Sequential replacements in a minibinder against an HPt domain-containing protein

The target is an HPt domain-containing protein from Actinomycetes, possibly one domain of it.

Target sequence: MTEQPVHDAVAALWERFRPLVSSRIETLERFAEGDPRLGAGEAARAAHNLAGALGSYGRHDGSRTARRIEQALRADTPLPEAWLRNEVARLRAEVQ

Starting minibinder: SSKEIKEVYYVYLYIRKIPDKETALALIEHLSIFVDELLKEISDKDSEEYYFLKNMKSKLKDLKKEKEELPN

Co-folded model of the target and the binder:
Amino acid sequence: MTEQPVHDAVAALWERFRPLVSSRIETLERFAEGDPRLGAGEAARAAHNLAGALGSYGRHDGSRTARRIEQALRADTPLPEAWLRNEVARLRAEVQ
Amino acid sequence: SSKEIKEVYYVYLYIRKIPDKETALALIEHLSIFVDELLKEISDKDSEEYYFLKNMKSKLKDLKKEKEELPN
């Protein structure tokens, strides 16, 4: 089996699921802005899913950023809000 | 469509070779959603395409269980 048909199929799936990826980044953006309806656990799950999904599609910088966000959200220490906003902005840029 | 059926098949084969648990599970989720969407579009439930996709749902369930057993 040649690598090109597999690569093309994965790229097609990425295009189909870009809106879902963007929606999960939006969840992180809303959490970073202080949306009271979103808990840290919910945000951590979004970051977790993004780390896996972005890695699947070869967006390794974005995957690493999402993993940093997840790790910070699951830590027992307070999370600096400015750091989180900056990391989420980086994540959005790296997904483009 | 025939193109989309091939895409499903190739992505499934790709996922089987992914060694990282969380990467594989994330793509299984996306492919499962895509398969479900395709099944909703098929009116002829006796077609080879419908049979393939129903079987793929079963294969994705099994693959998910297999990947869930991988170490982190």

The structures and binding effects described below are plausible, but all are computed and none has been measured.

1. The first mutant carries the replacement A26P, in helix 2 of the binder. It is predicted to bind about as tightly as the starting design, which therefore stays the reference. A26 lies against the target's G52 and A53, and P26 does the same. Proline often strains a helix, but the unchanged contacts are consistent with an unchanged prediction.

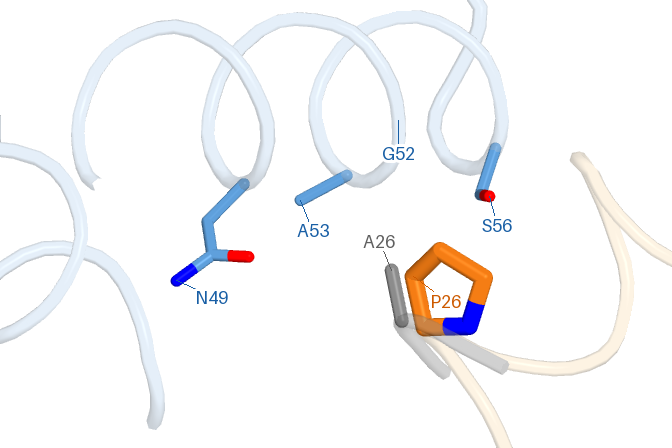
Close-up of A26P near the target's G52 and A53, with the old side chain gray, the new one orange and the target's residues blue. In every panel, a dashed line is a polar contact in that particular model; only those that persist from model to model count as bonds in the text.

2. The next mutant combines Y14R, in helix 1, with T23Y, in helix 2. It is predicted to weaken binding greatly, and neither replacement is kept. Y14 rests against the target's V6 and V10, while T23 touches S56 and bonds to it through its own backbone. The model finds no reliable placement for the mutant. A charged arginine probably suits the two valines poorly, but the pair cannot be separated, so the blame stays undivided.

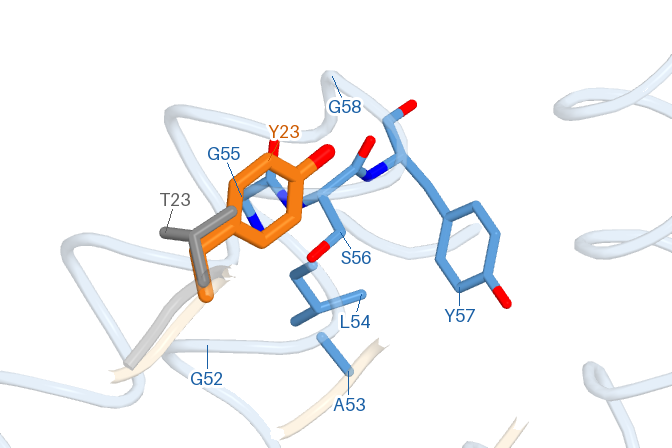
Close-up of T23Y, laid onto the earlier design's pose, with target residues including G52, G55, S56 and Y57.

3. This mutant has one replacement, V11T, in helix 1. It is less likely to bind, by the model, and V11 is retained. The valine sits against the target's A9 and V10; the threonine makes only light contact with A9, V10 and L13. The binder's E7 gains a contact with A12, which evidently does not compensate. The likely reason is polarity: threonine is close to valine in size but less at home against nonpolar side chains.

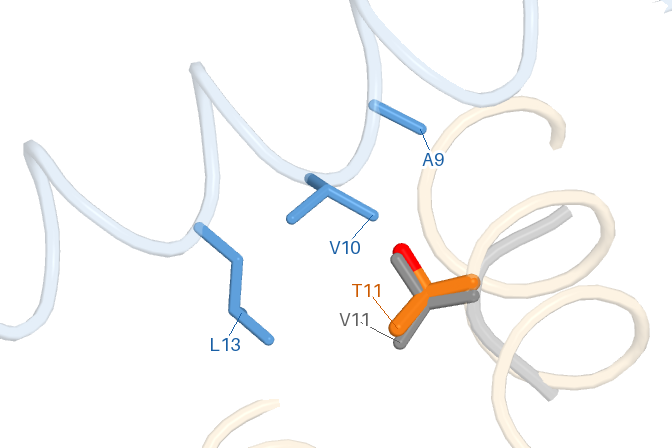
Close-up of V11T with the target's A9, V10 and L13.

4. Here the replacement is E22D, at the beginning of helix 2. The mutant is predicted to strengthen binding, and D22 is carried forward as part of the best design so far. E22 touches the target's H48 and hydrogen-bonds to it. D22 keeps both interactions and adds a salt bridge with R67. The acid is the same but its side chain is shorter, and the extra pairing of opposite charges may account for the gain.

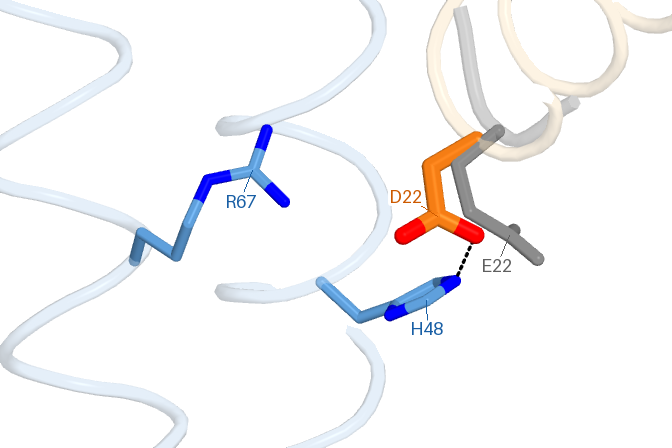
Close-up of E22D with the target's H48 and R67.

5. Two replacements come together in this mutant: E7Y in helix 1 and L27E in helix 2. Binding is predicted to be far weaker, so both original residues stay. E7 lies against the target's A9, and L27 against L13, S56 and Y57. With both changed, the binder has no dependable modelled position. Placing a negative charge where leucine meets a largely nonpolar surface is a plausible cause, though the bulky tyrosine at 7 could contribute just as well.

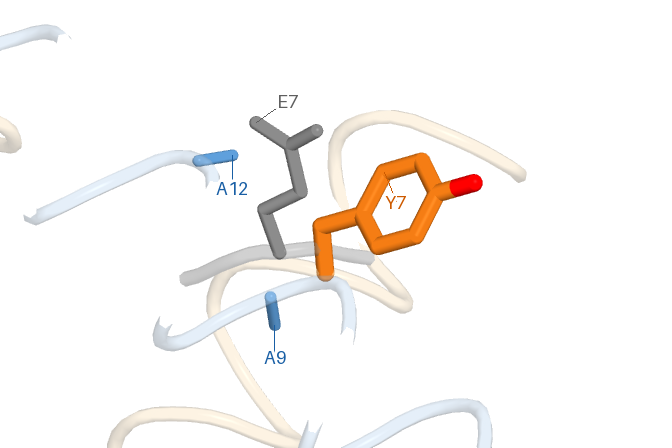
Close-up of E7Y, laid onto the earlier design's pose, with the target's A9 and A12.

6. Position 11 changes again, this time as V11L. The mutant is predicted to bind more weakly than the best design so far, and the valine remains. L11 still reaches the same target residues as V11: A9, V10 and L13. The differences lie around it. The binder's Y10 loses V6, L27 loses L13 and F34 loses F17, while H30 gains L13. The larger side chain may be disturbing its neighbors' fit.

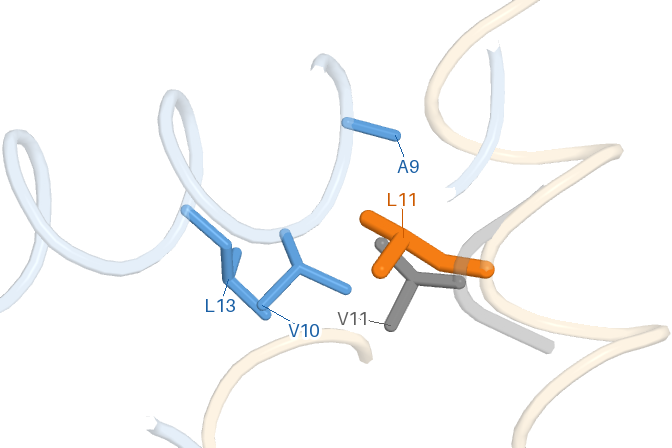
Close-up of V11L with the target's A9, V10 and L13.

7. The replacement Y14F, in helix 1, removes only a hydroxyl group. The model expects essentially no change in binding, and Y14 is kept. Both tyrosine and phenylalanine rest against the target's V6 and V10. In this design the hydroxyl has no listed partner on the target, so losing it would be expected to cost little.

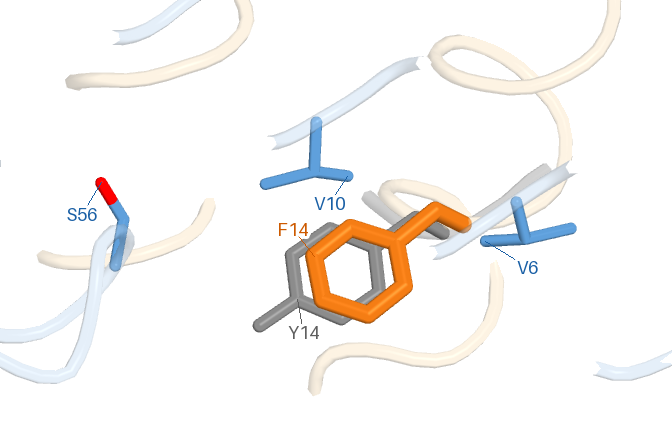
Close-up of Y14F with the target's V6, V10 and S56.

8. This mutant carries I33F, in helix 2. It is predicted to diminish binding severely, and I33 stays. The isoleucine sits against the target's F17, whereas the phenylalanine mutant cannot be placed with confidence. Both side chains are nonpolar, so polarity is an unlikely explanation; the greater size of phenylalanine is a more likely one.

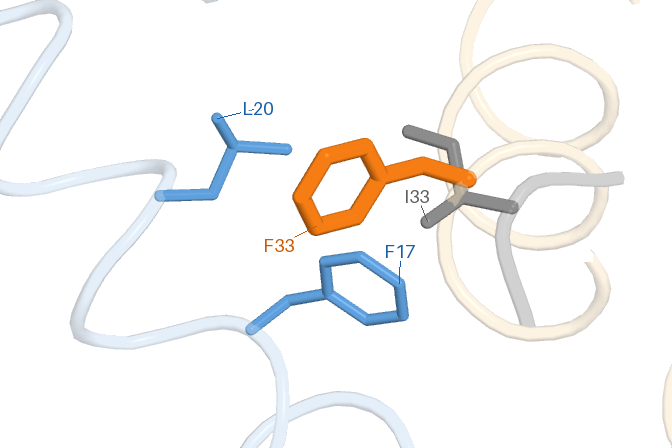
Close-up of I33F with the target's F17 and L20.

9. The replacements K17R, near the end of helix 1, and M56Y, in helix 3, are made together. The mutant is predicted to bind more tightly, and both are carried forward. K17 has no lasting contact with the target, while R17 forms a salt bridge with the target's E3. Position 56 does not contact the target before or after. T23 loses its backbone hydrogen bond to S56. The new salt bridge offers a reason for the gain, but Y56 was never tested alone and may also matter.

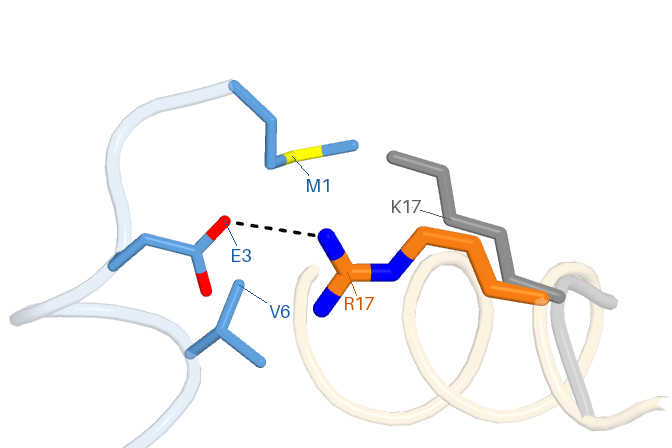
Close-up of K17R with the target's M1, E3 and V6.

10. In this mutant the replacement is D46S, in a loop. Predicted binding holds level with the best design so far, and D46 is kept. Neither side chain contacts the target. The one difference is elsewhere, where the binder's E29 loses a hydrogen bond to N49. A residue this remote would be expected to have little direct influence.

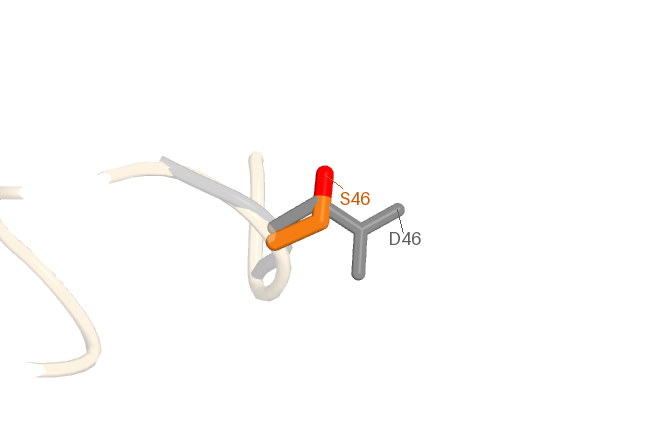
Close-up of D46S, where no target residue is close enough to be drawn.

11. Y14F returns, now in a design that also contains R17, D22 and Y56. This time it is predicted to weaken binding greatly, and Y14 remains. In this background Y14 not only rests against the target's V6 and V10 but also hydrogen-bonds, through its side chain, to the backbone of S56. Phenylalanine cannot make that bond, which may explain why the same replacement is now so costly. The mutant has no trustworthy modelled pose to confirm it.

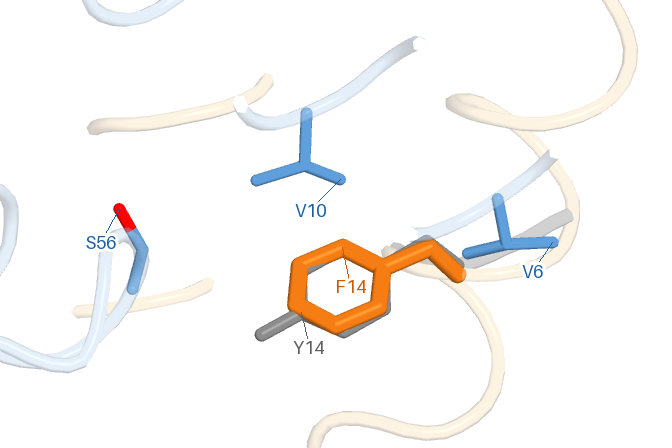
Close-up of Y14F, laid onto the earlier design's pose, with the target's V6, V10 and S56.

12. The replacement E29Y falls in helix 2. The mutant is less likely to bind, by the model, and E29 is retained. The glutamate forms a salt bridge with the target's R24 and a hydrogen bond to N49; the tyrosine only brushes L20 and R24. The binder's D22 also loses its hydrogen bond to H48. Losing a negative charge opposite an arginine is the simplest explanation.

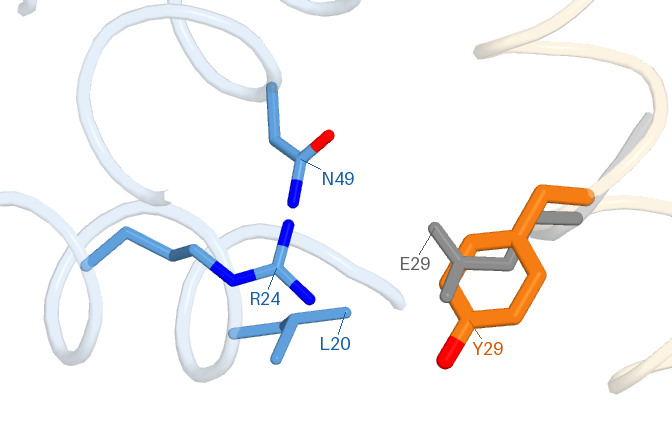
Close-up of E29Y with the target's L20, R24 and N49.

13. L13E, in helix 1, is paired with D20T, in the loop that follows. The pair is predicted to make no real difference, and neither is adopted. The binder's L13 and D20 have no lasting contact with the target. E13 comes to rest against the target's M1, while T20 still touches nothing there. One contact at the edge of the interface seems to add little.

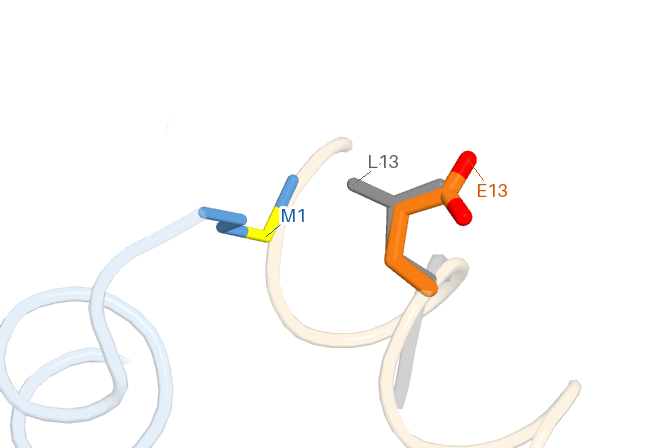
Close-up of the binder's L13E with the target's M1.

14. Position 23, near the start of helix 2, now receives T23R. The mutant is predicted to boost binding, and R23 is carried forward. T23 touches only the target's S56. R23 lies against G52, G55 and S56, and its backbone hydrogen-bonds to S56, while E29 loses its hydrogen bond to N49. The longer side chain covers more of the target, which may outweigh that loss.

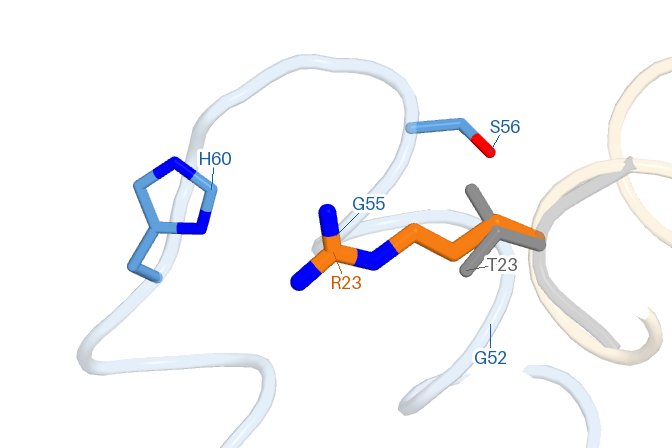
Close-up of T23R with the target's G52, G55, S56 and H60.

15. Y14L puts a nonpolar, non-aromatic side chain in helix 1. The mutant is predicted to bind far more weakly, and Y14 stays. The tyrosine touches the target's V6 and V10 and hydrogen-bonds to the backbone of S56. Leucine could still meet the valines but cannot form the bond, a loss it shares with phenylalanine at this position. The model does not settle on a pose.

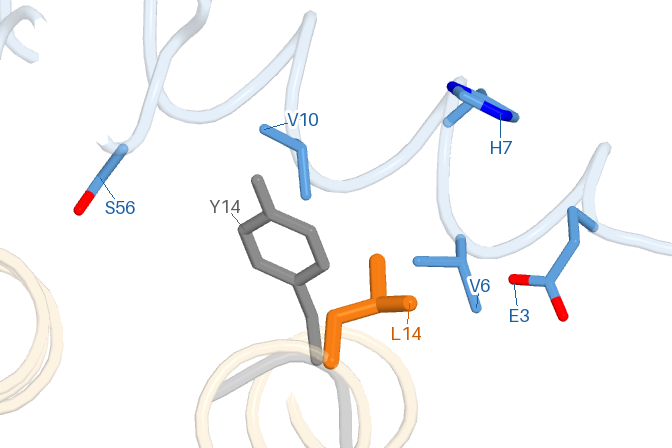
Close-up of Y14L, laid onto the earlier design's pose, with target residues including V6, V10 and S56.

16. Two neighbors in helix 2 change at once, as H30M and L31F. Binding is predicted to suffer heavily, and neither is kept. H30 sits against the target's F17 and Y57 and hydrogen-bonds to Y57; L31 only grazes L13. No convincing placement emerges for the mutant. Methionine lacks histidine's polar aromatic ring, a likely handicap, but L31F may share the blame.

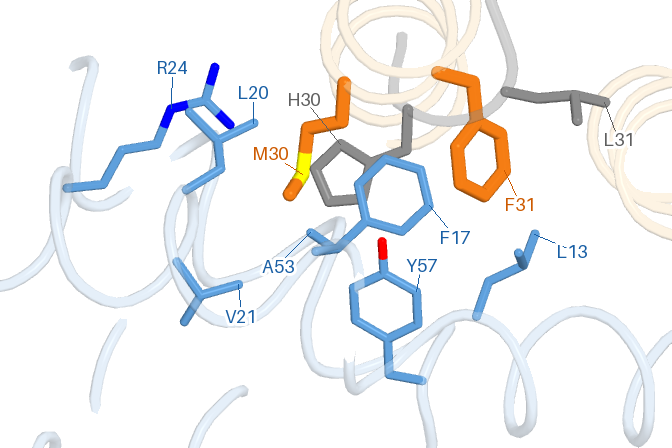
Close-up of H30M and L31F with target residues including L13, F17 and Y57.

17. H30M appears again, this time with A26H, also in helix 2. The mutant is much less likely to bind, by the model, and both positions revert. A26 lies against the target's G52 and A53, and H30 has the contacts with F17 and Y57 just described. The modelled pose is again unreliable. Histidine may be too large for the place alanine fills, yet the loss of H30 could matter as much.

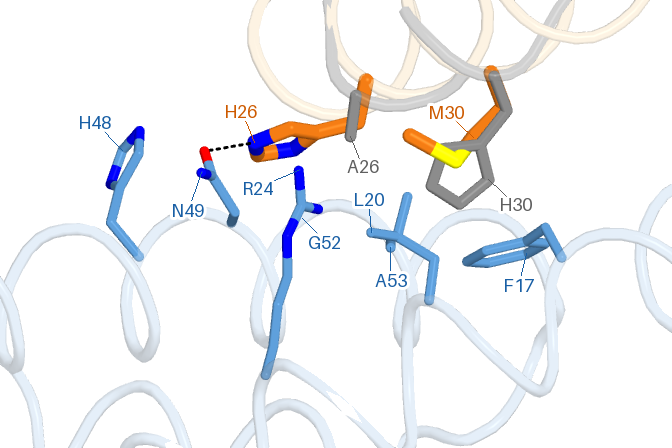
Close-up of A26H and H30M with target residues including F17, G52 and A53.

18. E29R reverses the charge at position 29 in helix 2. It is predicted to weaken binding, and E29 remains. The glutamate's salt bridge with the target's R24 disappears, and R29 hydrogen-bonds to N49 instead. Two arginines facing each other would tend to repel, so the new bond probably does not make up for the lost attraction.

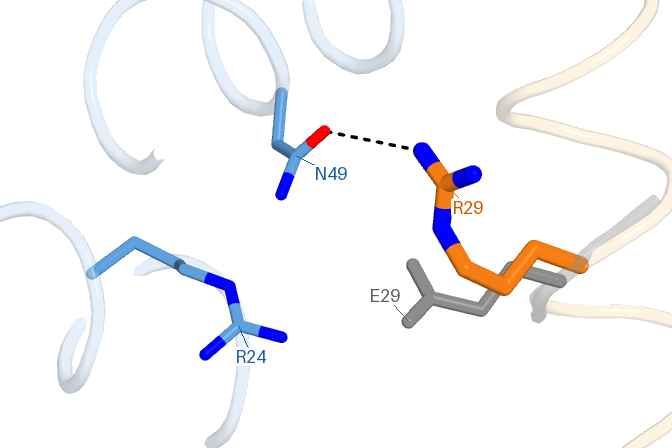
Close-up of E29R with the target's R24 and N49.

19. This mutant joins V11L, in helix 1, to H30K, in helix 2. It is predicted to bind far more weakly, and the best design so far stands. V11 touches the target's A9, V10 and L13, while H30 touches F17 and Y57 and hydrogen-bonds to Y57. The mutant has no well-defined pose. V11L alone gave a smaller predicted loss in an earlier background, so H30K probably adds to the harm; lysine is polar but lacks the aromatic ring.

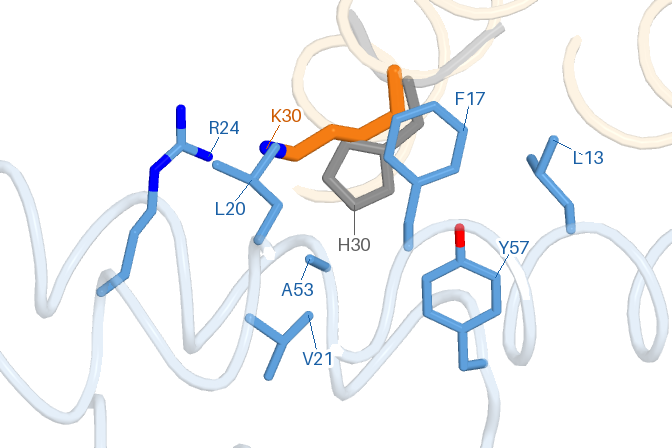
Close-up of H30K, laid onto the earlier design's pose, with target residues including F17, A53 and Y57.

The best design overall carries K17R, E22D, T23R and M56Y, and is predicted to bind much more tightly than the starting design.

Final design: SSKEIKEVYYVYLYIRRIPDKDRALALIEHLSIFVDELLKEISDKDSEEYYFLKNYKSKLKDLKKEKEELPN

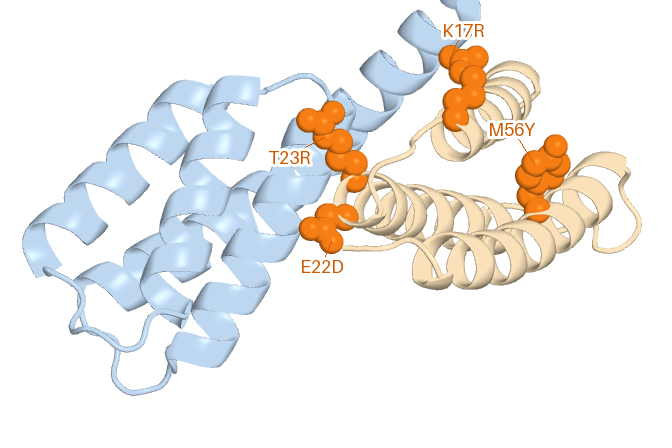
The whole final complex, with the target pale blue, the binder pale orange and the side chains that differ from the start shown as orange spheres.

What this target wants from a binder

The predictions favor two binder helices that combine closely fitted nonpolar contacts with well-placed charges. In helix 1, position 11 favors valine against the target's A9, V10 and L13: threonine and leucine are both predicted to be worse. Position 14 favors tyrosine, which can meet V6 and V10 and also bond to the backbone of S56. Phenylalanine matched it only in the design where that bond was absent.

In helix 2, I33 suits the target's F17, and phenylalanine there is best avoided. L27 and H30 also appear important, the latter for its polar aromatic ring, but their replacements were tested only in pairs. Position 26 accepts alanine or proline; histidine there is doubtful, having been tried only alongside H30M.

Charge matters where the target offers a partner. The predictions favor aspartate at 22, near H48 and R67, and glutamate at 29, opposite R24, where both tyrosine and arginine are expected to weaken binding. Arginine at 23 is favored for its broader contact with G52, G55 and S56. Arginine at 17 can pair with E3, although its benefit was never separated from that of Y56. E4, Y10 and F34 also touch the target in the final design, but no replacement tested them.

The main things to avoid are added bulk at tightly fitted positions, polar or charged groups against nonpolar patches, and the loss of a charge that already has its partner.